Changing a nanobody against acylphosphatase

The target is acylphosphatase, a small enzyme that hydrolyzes acyl phosphates. The site lies mainly along a stretch of strand and loop, with neighboring helix residues at its margins.

Target sequence: MGIPDIRMLISVEFEVFGHVQGCYFTKYTRDLCTKAGIKGWVKNSKQGTIIGKIQGPKEEVNRMIDWLSKEGSPGCQIEKCILQNTTTLNRLDYKDFAIRF

Starting nanobody sequence: EVQLVESGGGVVQPGRSLRLSCAASGFSIRSFNMHWVRQAPGKGLEWIGNIDPFGDPDYNPSLKSLVTISRDDSTNTLYLQMNSLRAEDTAIYYCARALLVVTRGGPRDEFDYWGKGTLVTVSS

Predicted starting complex, target first:
């Protein structure tokens, strides 16, 4: 057990490019984030990308970024993942992780 | 609406120090990798260094002993401190904002906004 978790909270915005819509990418993102305690949102963009914002402990957010940039949902093909607006947080801005439309 | 404005350039004597500023607006400087880059007359761009959102700087190894990058989040301003200036440090100095792009080849910075630059002339 344990030592108290004093890990830093971070916020990151992302955009995933490639063949990434129509393969349940947003559902997988929500499910993984919910299990990891990551808050924020994800949606399909009109430009054919997946966009969103993830907030949580730095290690968990970094693992999610790895999934978003390298693996993705089954059947997708990721070209690249752009990250922006990275910052540290004192508290999370969201209560859950939601798919937006 | 994103703007980067460098200042603090001018004519300085060799051996002196100079601090450049980059005032940012339209975004929070602490949310991006911020870079300094310079261009000497007739030469290409030379990367000086950066500071990441967590406040950790990284420098061009050839300049590391001569420069310090810092920022003030409360004034949204990036700084470049340069010491022991020489004639070869004469250049236009730019600040730049970067996006982090992750591909299969790994992460790298891509510059999406640049300042107009500030001229530093090191002259007797």
């Amino acid at each position: 057990m344990g030592i108290p978790d004093i890990r830093m909270l971070i916020s990151v915005e992302f955009e995933v490019f490639g063949h990434v819509q129509g393969c349940y990418f947003t559902k997988y993102t929500r499910d993984l984030c919910t299990k990891a305690g990551i808050k924020g949102w994800v949606k399909n963009s009109k430009q054919g990308t997946i966009i969103g914002k993830i907030q949580g402990p730095k290690e968990e957010v970094n693992r999610m970024i790895d999934w978003l940039s390298k693996e993705g949902s089954p059947g997708c093909q990721i070209e690249k993942c752009i990250l922006q607006n990275t910052t540290t947080l004192n508290r999370l801005d969201y209560k859950d992780f939601a798919i937006r439309f | 609406e994103v703007q980067l404005v460098e200042s603090g350039g001018g004519v300085v004597q060799p051996g002196r120090s100079l601090r450049l500023s980059c005032a940012a607006s339209g975004f929070s400087i602490r949310s991006f990798n911020m870079h300094w880059v310079r261009q000497a007359p007739g030469k290409g761009l030379e990367w000086i260094g950066n500071i990441d959102p967590f406040g950790d700087p990284d420098y061009n190894p050839s300049l590391k002993s001569l420069v310090t990058i810092s920022r003030d989040d409360s004034t949204n301003t990036l700084y470049l401190q340069m010491n022991s200036l020489r004639a070869e440090d004469t250049a236009i100095y730019y600040c730049a904002r970067a996006l982090l792009v992750v591909t299969r080849g790994g992460p790298r910075d891509e510059f999406d906004y640049w300042g107009k630059g500030t001229l530093v002339t090191v002259s007797s």

All structures and binding outcomes here are predictions, with no experimental measurements behind them. Numbering is sequential along each chain rather than by an antibody scheme, and residues belong to the binder unless assigned to the target.

Initially, the binding loop CDR1 meets target Gln84 to Thr86, while CDR2 places Phe54 among target Met8, Ile10, Lys58, Thr86 and Thr88. CDR3 runs beside target Lys80 to Leu83. Each mutant is made from, and compared with, the best design so far, called the template.

Is the Ser31Ala, Pro107Ser mutant predicted to be the better binder? Yes, it is predicted better and becomes the template. In CDR1, Ala31 rests against target Asn85 and shares a backbone hydrogen bond with target Thr86, just as serine does, so the hydroxyl seems dispensable. Position 107 in CDR3 has no lasting target contact in either form, but Val102 gains one with target Leu83. Either change could be responsible.

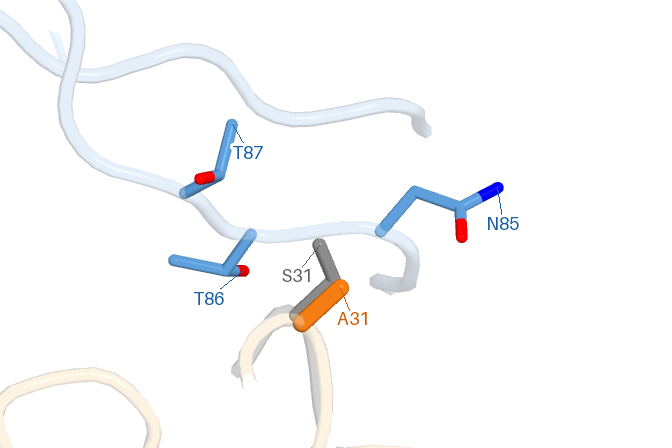
Ser31Ala beside target Asn85, Thr86 and Thr87, with the old side chain gray, the new one orange and the target blue. Throughout, dashed lines are the polar contacts of just the one model drawn; some don't hold up in repeat predictions, and the text doesn't count them.

Is the Thr103Arg, Arg104Asp mutant worth pursuing? No, it is predicted to bind worse. In the template's CDR3, Thr103 lies against target Lys80 and Arg104 grazes target Lys70. The mutant cannot be placed reliably, so its contacts are unknown. Repulsion between the new arginine and target Lys80 is one possible cause.

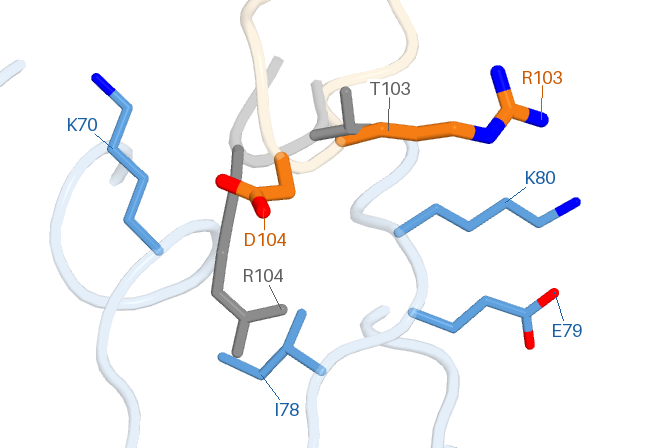
Thr103Arg and Arg104Asp with target Lys70, Ile78, Glu79 and Lys80.

Is it true, as a colleague thinks, that the Phe32Leu, Phe54Tyr mutant binds more poorly than the template? Yes, the prediction agrees. Leu32 in CDR1 keeps target Gln84 but loses target Asn85, while Tyr54 loses target Met8 and Lys58. Ala31's backbone bond to target Thr86 also disappears. Leucine may be too small to span its site, or the added hydroxyl may fit poorly in a partly nonpolar patch.

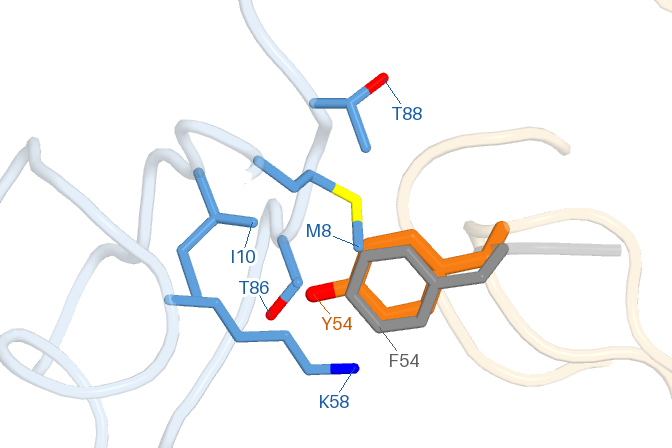
Phe54Tyr with target Met8, Ile10, Lys58, Thr86 and Thr88.

True or false: the Phe54Asn, Thr103His mutant and the template bind about equally? False; the mutant is predicted to bind far worse. No dependable binding arrangement emerges. Small, polar asparagine probably cannot replace the broad surface of the Phe54 ring, though histidine may also disturb position 103's contact with target Lys80.

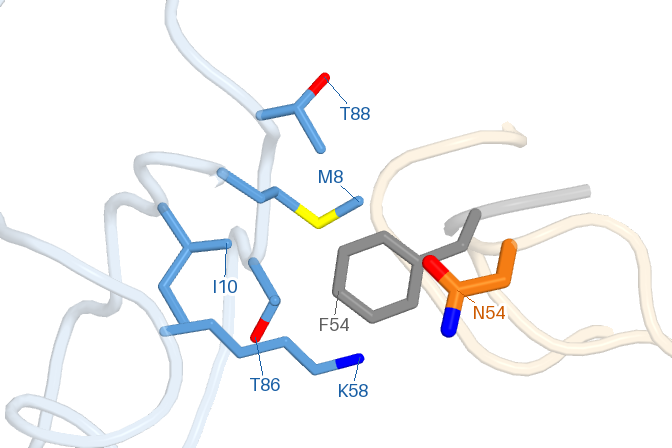
Phe54Asn with target Met8, Ile10, Lys58, Thr86 and Thr88.

What do Ala31Leu and Arg104Phe do to binding? They greatly weaken predicted binding. The mutant's position on the target is uncertain. Leucine may crowd the close backbone approach of residue 31 to target Thr86, while phenylalanine removes a flexible, polar side chain from beside target Lys70.

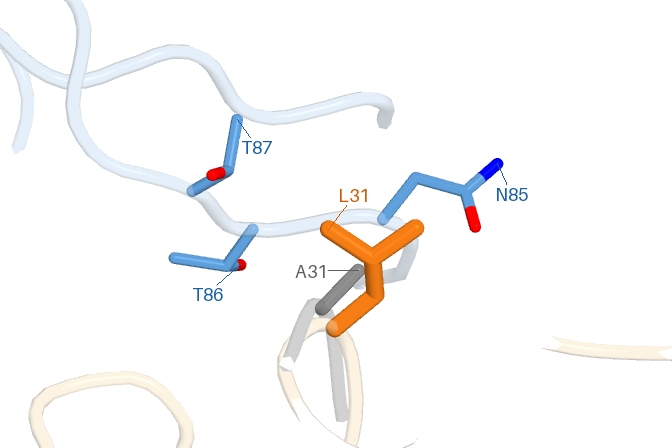
Ala31Leu with target Asn85, Thr86 and Thr87.

Do Pro57Thr and Phe111Leu damage the interface? No, predicted binding holds about steady, and the template stays as it is. Neither position 57 in CDR2 nor position 111 in CDR3 touches the target consistently, before or after, which may explain the tolerance.

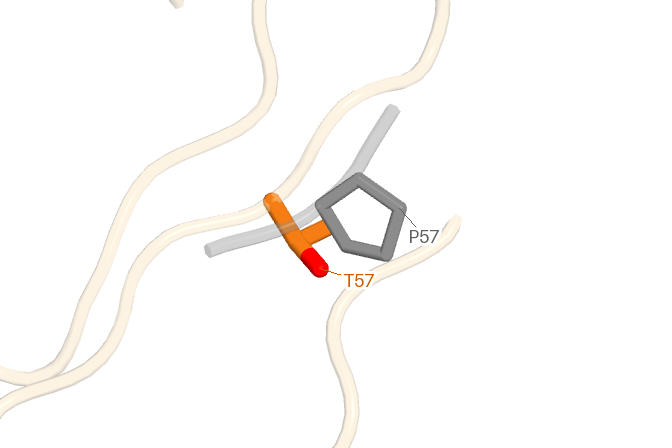
Pro57Thr, with no target residue near enough to be drawn.

Is the Ala31Gly, Gly105Arg mutant predicted to be the better binder? Yes, it is predicted better, and both changes carry forward. Gly31 trades alanine's packing against target Asn85 for a backbone hydrogen bond to it, and keeps the bond to target Thr86. Glycine's flexibility may permit this fit. Position 105 in CDR3 has no regular contact either way, but an indirect contribution remains possible.

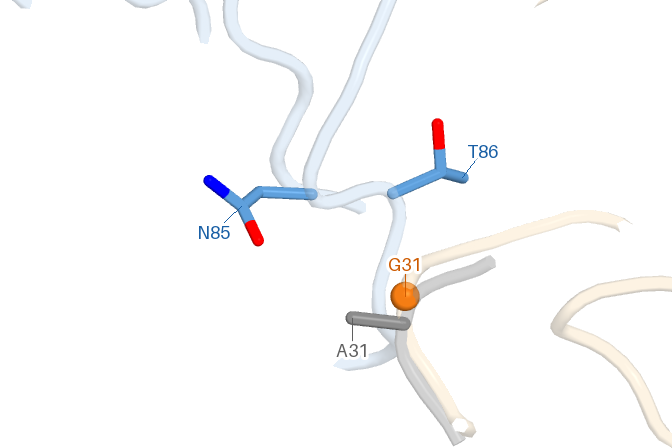
Ala31Gly with target Asn85 and Thr86.

Is the Gly31Ser, Pro53Asn, Leu99Tyr mutant worth pursuing? No, its computed binding is far worse. In the template, Pro53 in CDR2 sits against target Thr86 and Leu99 in CDR3 against target Ile82; the mutant yields no trustworthy complex. Since the starting design accommodates Ser31, suspicion falls more on losing proline's rigidity or disrupting the nonpolar leucine contact.

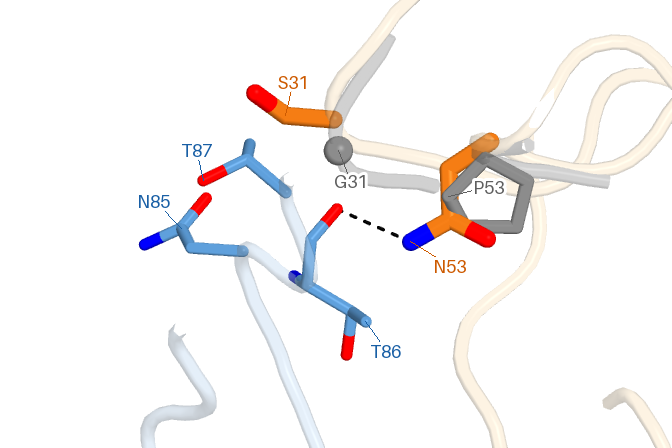
Gly31Ser and Pro53Asn with target Asn85, Thr86 and Thr87.

A colleague expects the Phe54Arg, Val102Ile mutant to bind more poorly than the template; does it? Yes, it is predicted worse. Arg54 gives up the ring's packing and brings a positive charge close to target Lys58, and Pro53 loses touch with target Thr86. In CDR3, Ile102 preserves valine's contacts with target Ser69 and Leu83 and its backbone bond to target Cys81. Arginine is therefore the likelier cause.

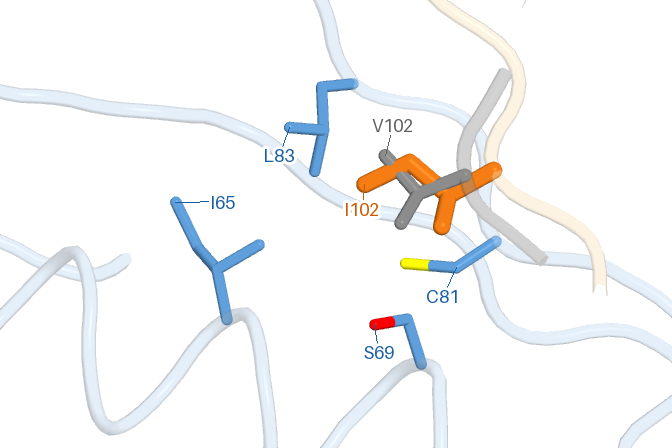
Val102Ile with target Ile65, Ser69, Cys81 and Leu83.

True or false: the Leu100Tyr, Val102Tyr mutant binds about as well as the template? False; its predicted binding is far worse. In the template, these CDR3 residues form backbone hydrogen bonds with target Leu83 and Cys81 respectively, as paired strands do. The mutant has no clear docking position, perhaps because bulky rings keep the backbones apart.

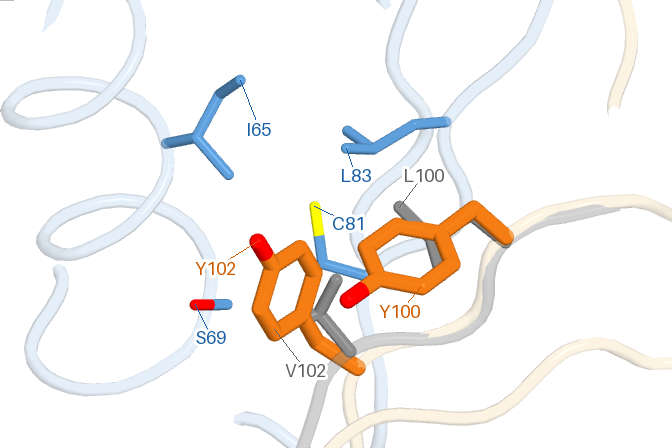
Leu100Tyr and Val102Tyr with target Ile65, Ser69, Cys81 and Leu83.

What do Gly31Asp and Leu99Tyr do to binding? They are predicted to weaken it sharply. The bound geometry is unresolved. Aspartate would put a charge where Gly31 closely approaches the backbone of target Asn85 and Thr86, and tyrosine may be too large for leucine's place against target Ile82.

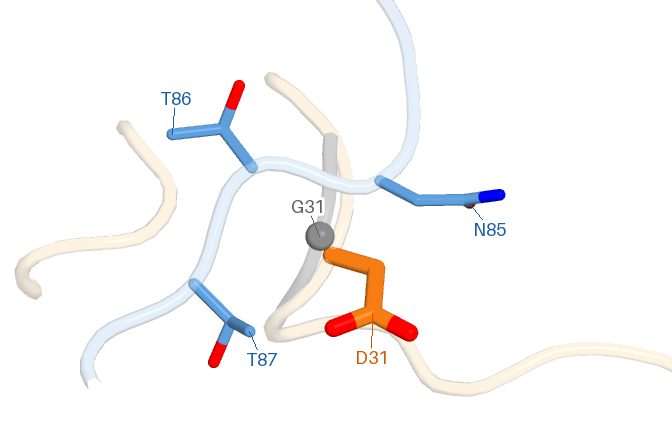
Gly31Asp with target Asn85, Thr86 and Thr87.

Do Phe32Leu and Leu100Phe damage the interface? Yes, binding is expected to suffer greatly. In the template, Phe32 covers target Gln84 and Asn85, and Leu100 both touches and hydrogen-bonds to target Leu83. The mutant cannot be positioned with confidence. Both replacements remain hydrophobic, suggesting that shape matters at one or both positions.

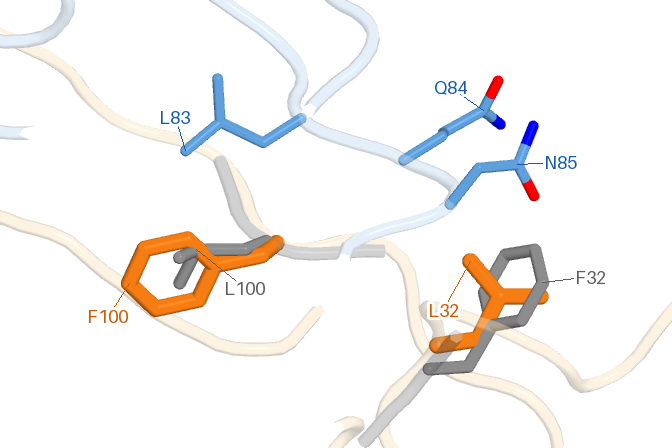
Phe32Leu and Leu100Phe with target Leu83, Gln84 and Asn85.

Is the Gly31Ser, Arg104Tyr mutant predicted to be the better binder? No, it is predicted far worse. Ser31 touches target Asn85 but lacks glycine's backbone bond to it. In this template, Arg104 lies against target Lys70 and hydrogen-bonds to the backbone of target Ile78, whereas Tyr104 makes no lasting contact. Serine merely restores its starting contacts, so the loss of arginine may matter more.

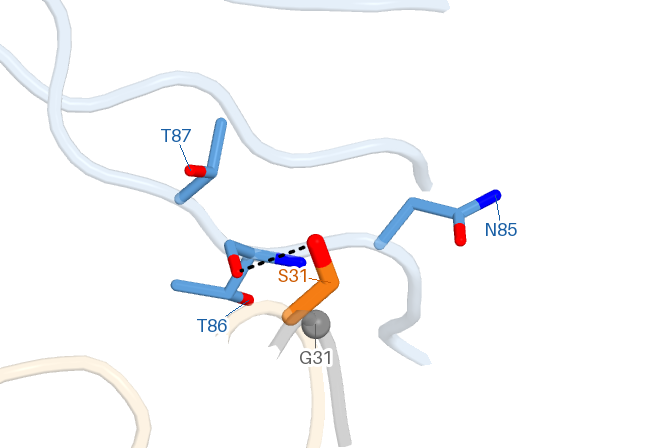
Gly31Ser with target Asn85, Thr86 and Thr87.

Is the Arg30Ser, Arg108Tyr mutant worth pursuing? Yes, it is predicted to bind better and becomes the template. In CDR1, Arg30 only brushes target Thr86 and Thr87, and Ser30 brushes just the former. Position 108 in CDR3 has no consistent contact before or after. Two positive charges are removed, but the contacts do not explain the gain.

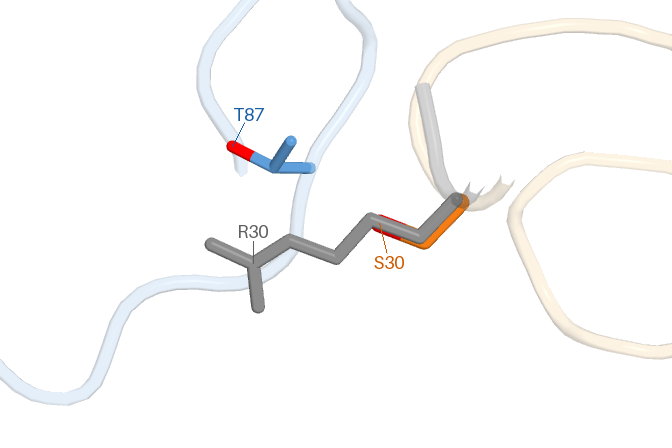
Arg30Ser with target Thr87.

Is it true, as a colleague suspects, that the Ser30His, Val102Met, Arg104Asp mutant binds more poorly? Yes, its computed binding is worse. His30 gains contact with target Thr87. The longer Met102 reaches target Ile65 instead of Ser69, keeping its other contacts. Asp104 only skims target Ser69 and Lys70, losing the hydrogen bond that this template's Arg104 makes to the backbone of target Lys70. Aspartate's charged side chain cannot donate such a bond, a loss that may outweigh the new packing.

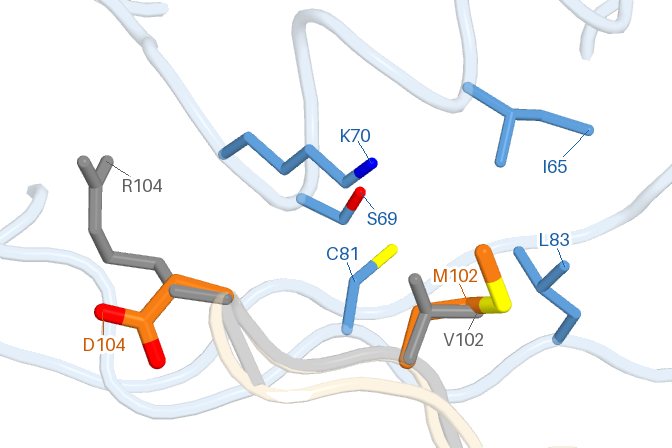
Val102Met and Arg104Asp with target Ile65, Ser69, Lys70, Cys81 and Leu83.

True or false: the Gly31Lys, Val102Asp mutant and the template bind about equally? False; the mutant is predicted to bind far worse. No reliable complex is found. Aspartate would bring a charge against nonpolar target Leu83, probably at a cost in lost hydration, and a long lysine may obstruct the backbone bonds to target Asn85 and Thr86.

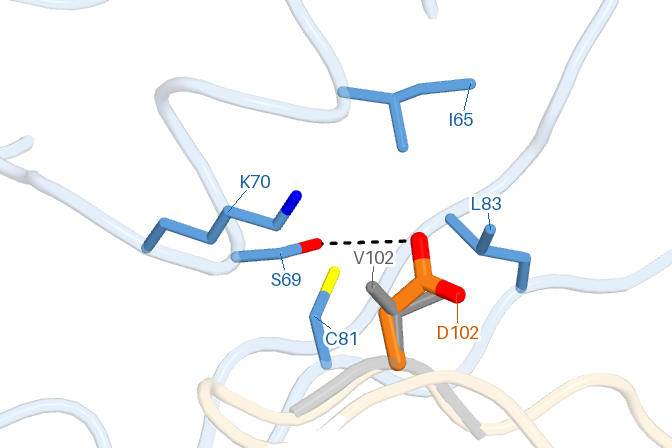
Val102Asp with target Ile65, Ser69, Lys70, Cys81 and Leu83.

What do Leu99Tyr and Arg104Asp do to binding? They greatly weaken modelled binding. The mutant's placement is uncertain, but the changes plausibly disrupt both Leu99's packing against target Ile82 and Arg104's bond to target Lys70. Tyr99 again accompanies a large loss, which implicates it without isolating it.

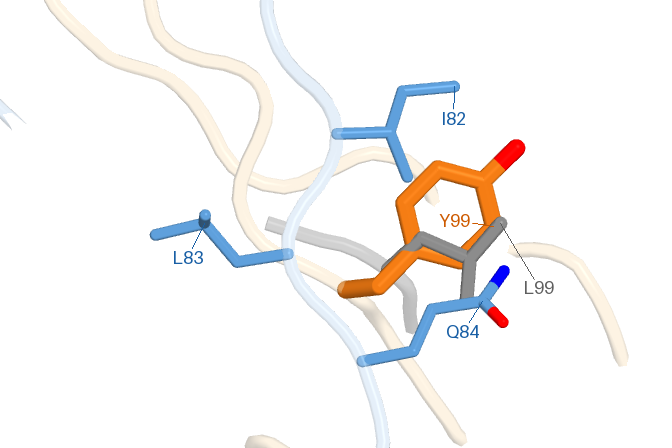
Leu99Tyr with target Ile82, Leu83 and Gln84.

Do Gly31Ala, Asp56Val and Pro57Thr damage the interface? No, they are predicted to benefit binding, and all three are kept. Ala31 exchanges glycine's backbone bond to target Asn85 for packing and retains the bond to target Thr86. CDR2 positions 56 and 57 have no regular target contact in either design. The contacts leave the gain unexplained, though glycine's extra bond appears dispensable.

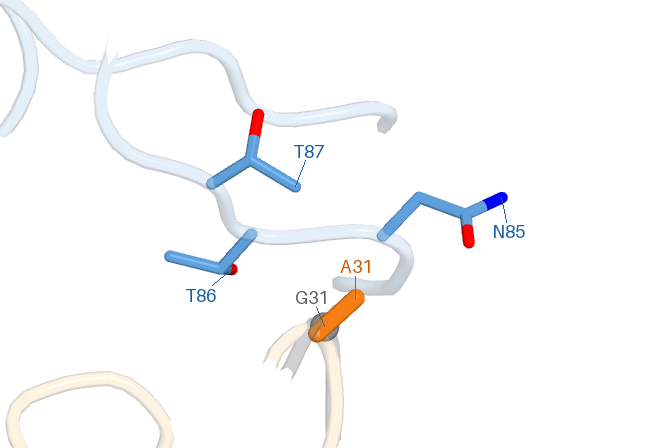
Gly31Ala with target Asn85, Thr86 and Thr87.

Is the Phe32Tyr, Pro53Leu mutant predicted to be the better binder? No, it is predicted far worse. Tyr32 keeps the ring's contacts and adds a hydrogen bond to target Asn85, and Leu53 still touches target Thr86. However, neighboring Phe54 loses target Ile10, Thr86 and Thr88. Proline may hold CDR2 in the shape that seats Phe54, and the new bond apparently cannot compensate.

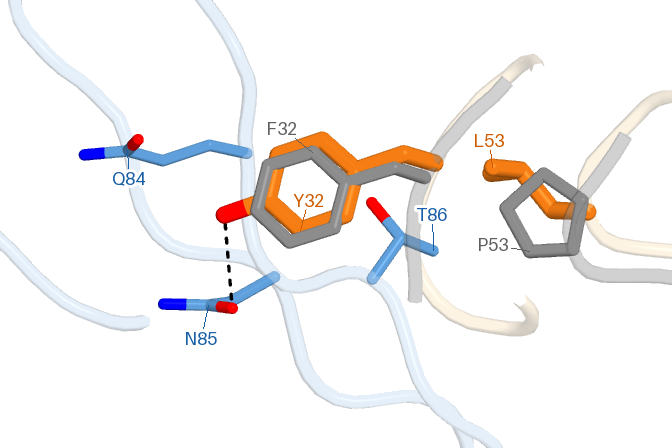
Phe32Tyr and Pro53Leu with target Gln84, Asn85 and Thr86.

The best design overall is the template produced by Gly31Ala, Asp56Val and Pro57Thr. It differs from the start by Arg30Ser, Ser31Ala, Asp56Val, Pro57Thr, Gly105Arg, Pro107Ser and Arg108Tyr. It is predicted to bind far better than the start, with moderate confidence in the modelled interface.

Final nanobody sequence: EVQLVESGGGVVQPGRSLRLSCAASGFSISAFNMHWVRQAPGKGLEWIGNIDPFGVTDYNPSLKSLVTISRDDSTNTLYLQMNSLRAEDTAIYYCARALLVVTRRGSYDEFDYWGKGTLVTVSS

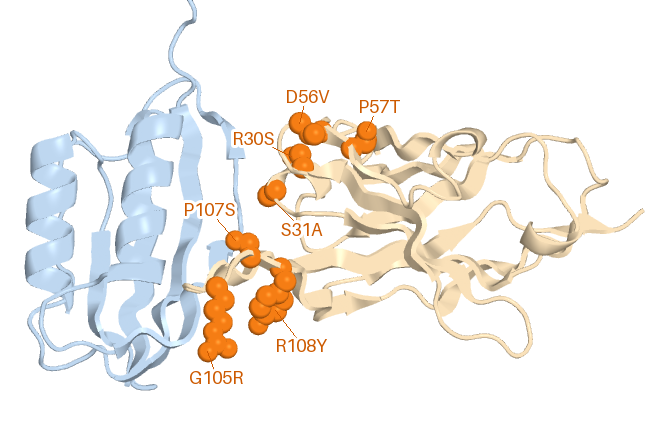
The final complex, with the target pale blue, the binder pale orange and side chains that differ from the start as orange spheres.

Against this target, the predictions favor backbone hydrogen bonds from binder positions 31, 100 and 102 to target Thr86, Leu83 and Cys81 respectively. Around these bonds, they favor a small alanine or glycine at 31, phenylalanine at 32, and proline at 53 beside a phenylalanine at 54 that covers the patch around target Met8 and Ile10. In CDR3, they favor aliphatic side chains from Leu99 through Val102, threonine at 103 against target Lys80, and a long hydrogen-bond donor, arginine, at 104 near target Lys70.

The predicted gains all preserve this core and alter only position 31 or residues with little target contact. Because changes always come in groups, each individual preference is an inference. With that caution, the predictions argue against bulk or charge at 31, polar or charged replacements at 54, aromatic rings at 99, 100 or 102, an acid at 102, and giving up Phe32, Pro53 or Arg104.